# Side-chain replacements in a minibinder against a Paenibacillus MarR family protein

The target was a Paenibacillus protein of the MarR family, a group of bacterial transcriptional regulators. Its site comprised helices and adjoining loops, where nonpolar patches lay among polar and charged side chains.

Target sequence: MTSSDSSSGYGELSGQDLLHQLFKINHLLQRQFEMGLVSYGLPEQLTGPRLRVLLEISAAGKIRMNELAKNLGIKARTVTQFVDALEKDHFIVRTPDASDRRATILQLTDTAKSLMERAEEVMGEISDKLLERLTLEQRNQLLDILWQLDSNRTEFSTNDE

The binder was a 63-residue miniprotein that faced this site with two helices.

Starting binder sequence: SGEAERRRERKKALIESYKAKQEQKLQLFLARDGASPERKARLYAEIFRLHDEQLEILDALFE

All structures and binding effects described here were predicted by computation, and none was measured. At each step, a replacement was made in the parent sequence, meaning the best design up to that point, and judged against it.

## Step 1: F62S

Replacing binder Phe62 with serine weakened the modelled interaction. Near the end of helix 2, the phenylalanine ring had rested against target Gln16, Leu19, His20 and Phe23, whereas the serine variant could not be placed reliably. A small hydroxyl side chain probably could not cover this partly nonpolar patch.

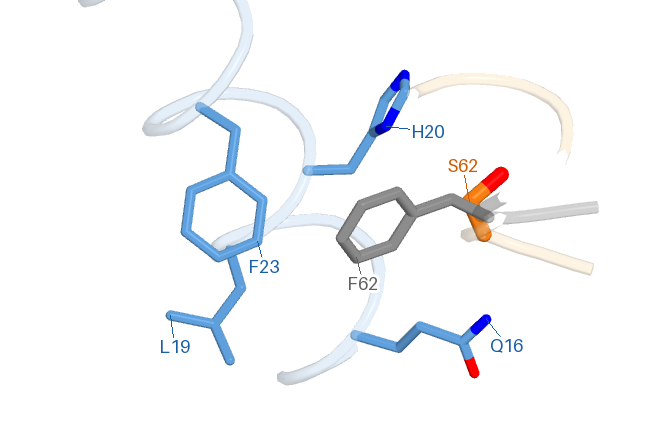
F62S beside target Gln16, Leu19, His20 and Phe23, with the old side chain in gray, the new one in orange and target residues in blue. Dashes in these pictures mark polar contacts in a single prediction; the text goes by what most predictions agree on, which may be fewer bonds.

## Step 2: F62Q

Glutamine at binder position 62 also gave a weaker modelled interaction than the parent sequence, and its binding geometry was again uncertain. Glutamine is longer than serine but ends in a polar amide. Together, the two results suggested that the patch around target Leu19 and Phe23 favored a broad hydrophobic group. Phe62 was retained.

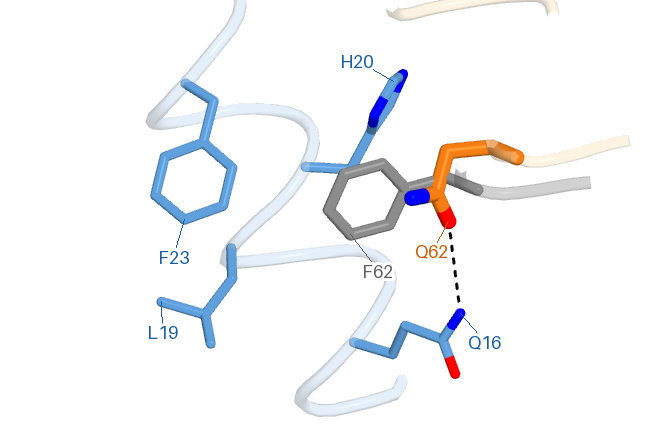
F62Q with target Gln16, Leu19, His20 and Phe23.

## Step 3: E23L

With E23L, in binder helix 1, the modelled interaction became weaker. Glu23 had lain against target Thr78 and hydrogen-bonded to it. A leucine side chain cannot form such a bond, which may explain the decline, although the variant yielded no dependable structure in which to check this.

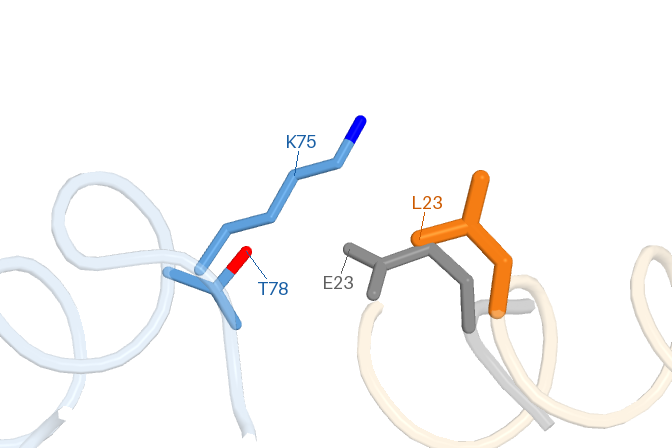
E23L with target Lys75 and Thr78.

## Step 4: F29W

F29W, in binder helix 1, made the modelled interaction much stronger. Phe29 had contacted target Glu34, Gly48, Pro49 and Phe82. Tryptophan kept these partners, reached target Val38 and added a backbone hydrogen bond to target Arg50. The larger indole ring plausibly filled the space between the target's helices and loop more completely. Trp29 was carried forward.

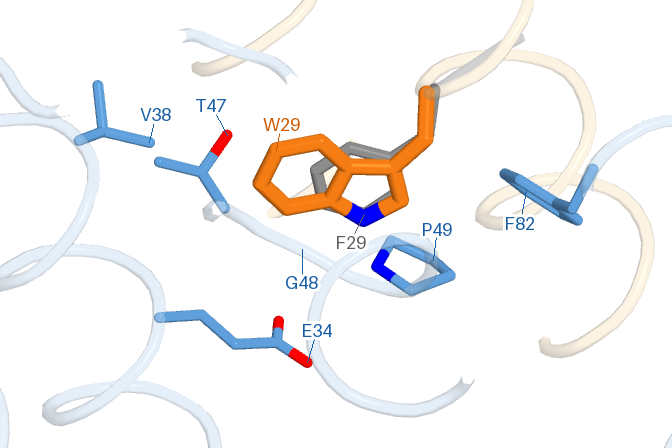
F29W with target Glu34, Val38, Thr47, Gly48, Pro49 and Phe82.

## Step 5: D33P

The modelled interaction became much weaker when proline replaced Asp33, in the loop joining the binder's helices. Aspartate had formed a salt bridge with target Arg50, despite lying near the like-charged target Glu44. No reliable arrangement emerged for the variant. Proline both removes the charge and restricts the backbone, and either effect could have contributed.

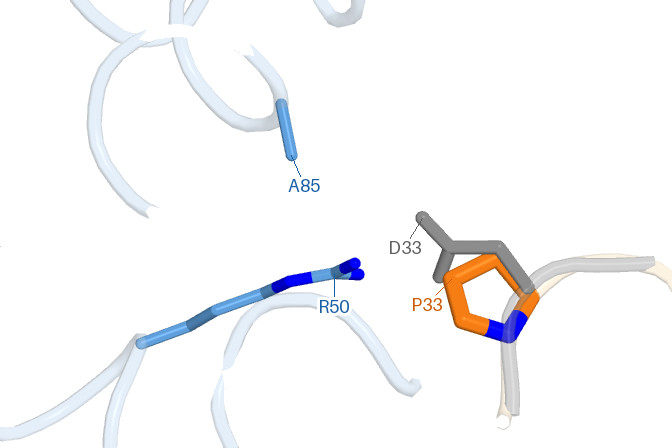
D33P with target Arg50 and Ala85.

## Step 6: E23T

Threonine in place of binder Glu23 weakened the modelled interaction. The hydrogen bond to target Thr78 disappeared, and Thr23 found no lasting partner. Binder Gln27 and Trp29 also lost their hydrogen bonds to target Gln81 and Arg50, respectively, and binder Leu55 lost contact with target His27. Taken with E23L, this suggested that the position needed both reach and a polar tip.

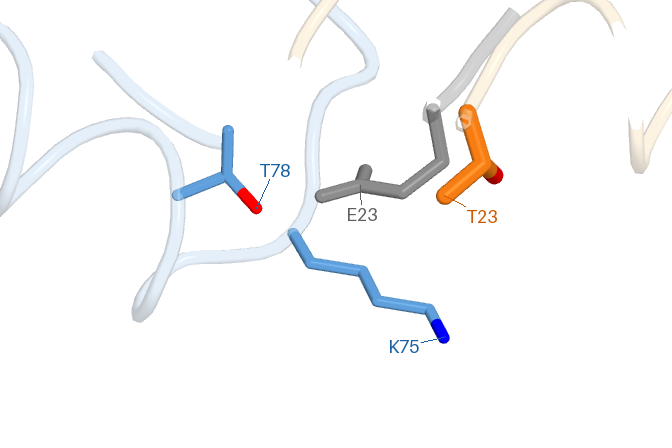
E23T with target Lys75 and Thr78.

## Step 7: L30I

L30I, in binder helix 1, produced a weaker modelled interaction. Isoleucine touched target Gln81 and Phe82, as leucine had, but the nearby hydrogen bond from binder Gln27 to target Gln81 was lost. Moving the side-chain branch closer to the backbone may have disturbed the local fit, even with size and hydrophobicity preserved.

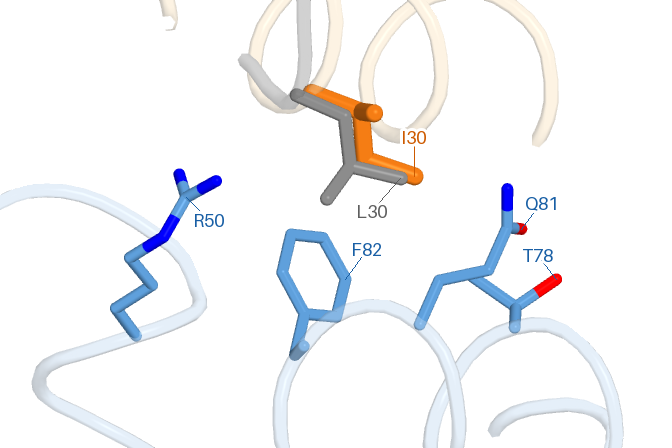
L30I with target Arg50, Thr78, Gln81 and Phe82.

## Step 8: L26N

The modelled interaction was essentially unchanged by L26N, in binder helix 1. Leucine had nestled among target Pro49, Ile74, Thr78 and Phe82, while asparagine retained only Thr78 and Phe82. The contacts did not explain why this loss of nonpolar packing was tolerated. The parent sequence kept Leu26.

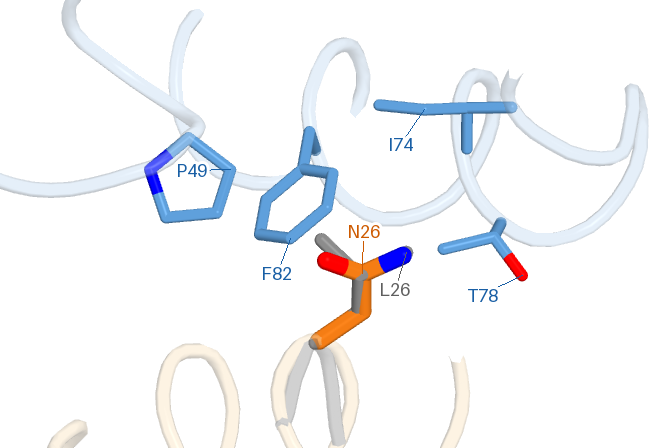
L26N with target Pro49, Ile74, Thr78 and Phe82.

## Step 9: L58I

Exchanging Leu58 for isoleucine in binder helix 2 strengthened the modelled interaction. Both side chains leaned on target His27, and the contact gained was a distant one, between binder Lys40 and target Glu44. The helix may have settled differently, but the local contacts offered no clear explanation. Ile58 entered the parent sequence.

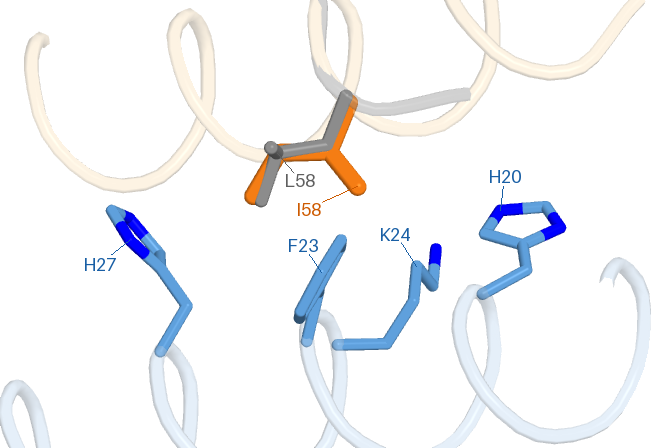
L58I with target His20, Phe23, Lys24 and His27.

## Step 10: E63K

E63K reversed the charge of the binder's C-terminal side chain and left the modelled interaction about the same. Neither glutamate nor lysine engaged the target persistently, consistent with a position that lay outside the working interface despite adjoining binder Phe62. Glu63 stayed.

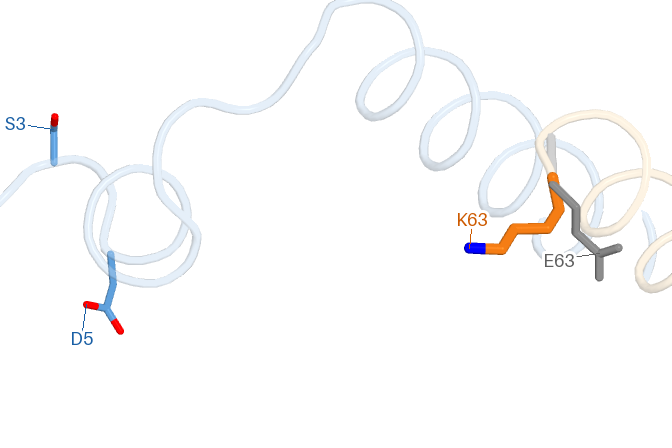
E63K with target Ser3 and Asp5.

## Step 11: Y44L

The modelled interaction grew stronger with Y44L, in binder helix 2. Leucine preserved tyrosine's contact with target Val38, but other contacts shifted. Binder Trp29 gained target Glu34 and left Val38, while binder His51 gained packing against target His27 and a hydrogen bond to its backbone. Binder Arg32 lost hydrogen bonds to target Thr47 and the backbone of target Glu44.

A smaller aliphatic side chain may have let the helices seat more favorably overall. Leu44 was carried forward.

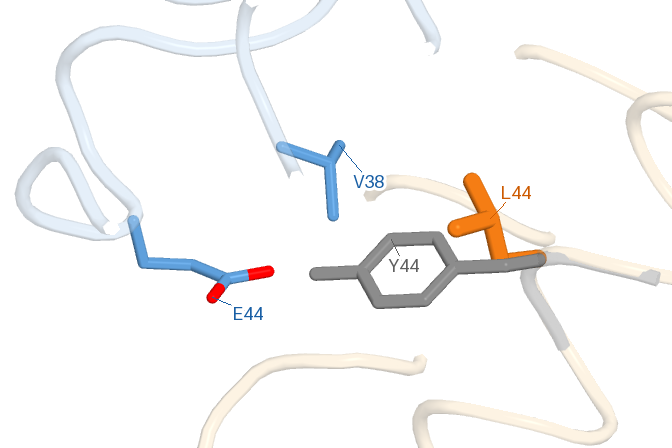
Y44L with target Val38 and Glu44.

## Step 12: D33E

Lengthening binder Asp33 to glutamate weakened the modelled interaction. The salt bridge to target Arg50 persisted, but the carboxylate now approached target Asp89, and binder Asp52 no longer rested on target Arg31. Repulsion between the acidic groups was a possible cause, and keeping the charge alone was not enough to match the parent sequence.

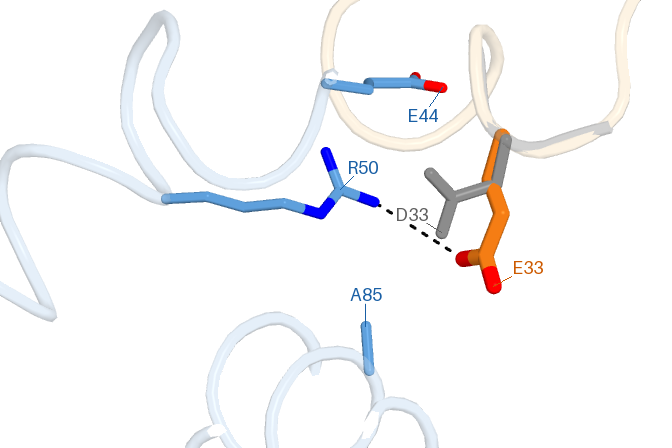
D33E with target Glu44, Arg50 and Ala85.

## Step 13: R32I

R32I, at the end of binder helix 1, led to a weaker modelled interaction. Arginine had formed a salt bridge with target Glu44, which isoleucine could only lie against. Also lost were the hydrogen bonds from binder Gln27 to target Gln81 and from binder His51 to the target His27 backbone, along with binder Trp29's contact with target Glu34. The acidic loop residue appeared to favor a positively charged partner.

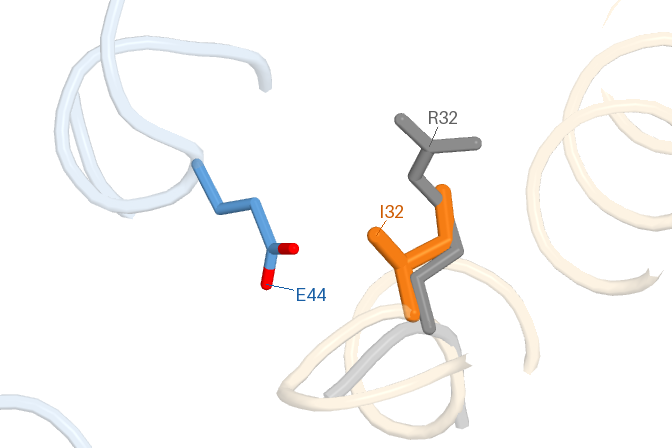
R32I with target Glu44.

## Step 14: Q27H

Histidine in place of Gln27, in binder helix 1, made the modelled interaction weaker. Glutamine had hydrogen-bonded to target Gln81, whereas the histidine made no stable contact. Elsewhere, target His27 gained a hydrogen bond with binder Tyr18 but lost the one between its backbone and binder His51, and binder Asp52 lost its packing against target Arg31. The flexible amide probably reached Gln81 more readily than a rigid ring could.

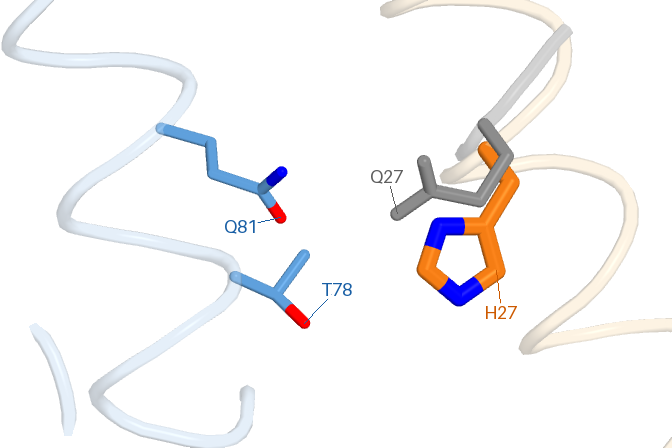
Q27H with target Thr78 and Gln81.

## Step 15: L55G

L55G, in binder helix 2, strengthened the modelled interaction. Leucine had contacted target Lys24, His27 and Leu28, while glycine instead made a backbone hydrogen bond to His27. Binder Tyr18 and Gln54 lost their packing against that histidine, and binder Lys40 lost its salt bridge to target Glu44.

Glycine usually destabilizes helices, and the lost contacts would not ordinarily suggest a gain. Removing the side chain may have allowed the backbone to approach the target more closely. Gly55 joined the parent sequence.

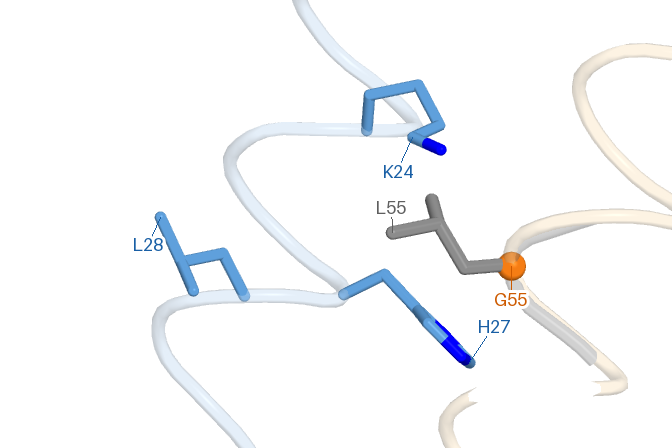
L55G with target Lys24, His27 and Leu28.

## Step 16: D59Y

The modelled interaction weakened when tyrosine replaced Asp59 in binder helix 2. Aspartate had hydrogen-bonded to target His20 and formed a salt bridge with target Lys24, whereas tyrosine merely rested on His20. Binder Phe62 also lost contact with target Leu19.

In return, binder Ile58 reached target Phe23, and binder Asp33 traded its proximity to target Asp89 for a salt bridge with target Arg50. These gains apparently did not offset the missing polar interactions, and Asp59 was retained.

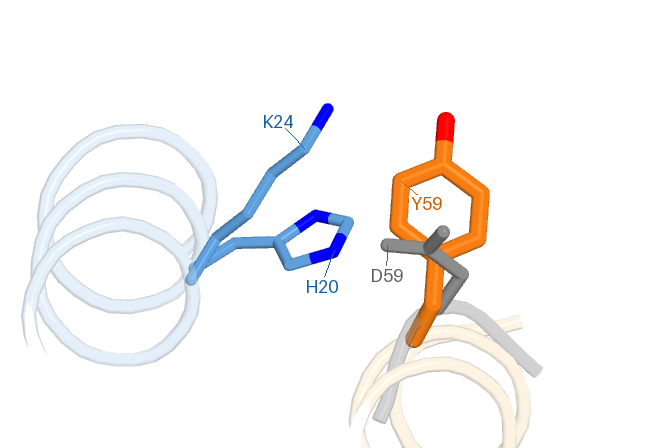
D59Y with target His20 and Lys24.

## The best design: F29W+Y44L+L55G+I58 from L58I

The highest-ranked variant carried F29W+Y44L+L55G+L58I. Its modelled interaction was much stronger than that of the starting binder, and its interface was predicted with confidence.

Final binder sequence: SGEAERRRERKKALIESYKAKQEQKLQLWLARDGASPERKARLLAEIFRLHDEQGEIIDALFE

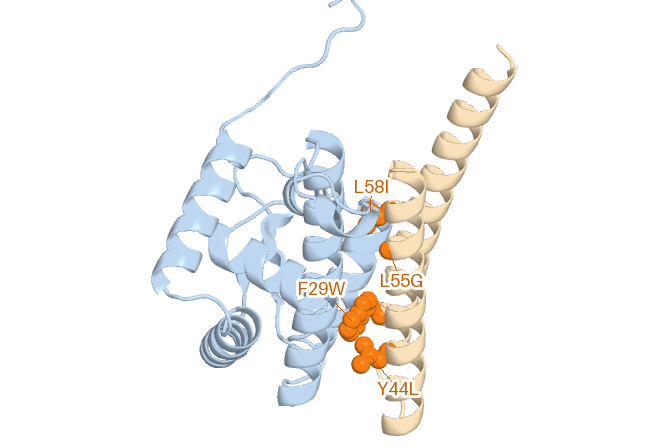
The whole final complex, with the target in pale blue, the binder in pale orange and the side chains that differ from the start as orange spheres.

## What the predictions favored against this target

The predictions favored a large aromatic residue on each binder helix: Trp29 against target Gly48, Pro49 and Phe82, and Phe62 against target Leu19, His20 and Phe23. Among the residues compared, leucine was preferred at binder positions 30 and 44, isoleucine at 58 and glycine at 55, the last two facing target His27. Binder Phe48, His51 and Asp52 also contacted the target around Arg31, but were never varied.

The favored polar residues matched their partners in reach and chemistry. Binder Glu23 and Gln27 hydrogen-bonded to target Thr78 and Gln81, while binder Arg32 and Asp59 paired with the opposite charges of target Glu44 and Lys24. Aspartate was also preferred at binder position 33, although in the final model it lay near target Asp89 without its earlier salt bridge, leaving the reason uncertain.

The predictions argued against serine or glutamine at binder position 62, proline or glutamate at 33, isoleucine at 30, threonine at 23, histidine at 27, and bulky uncharged residues in place of the charges at 23, 32 and 59. Asparagine at 26 and lysine at 63 were tolerated without benefit.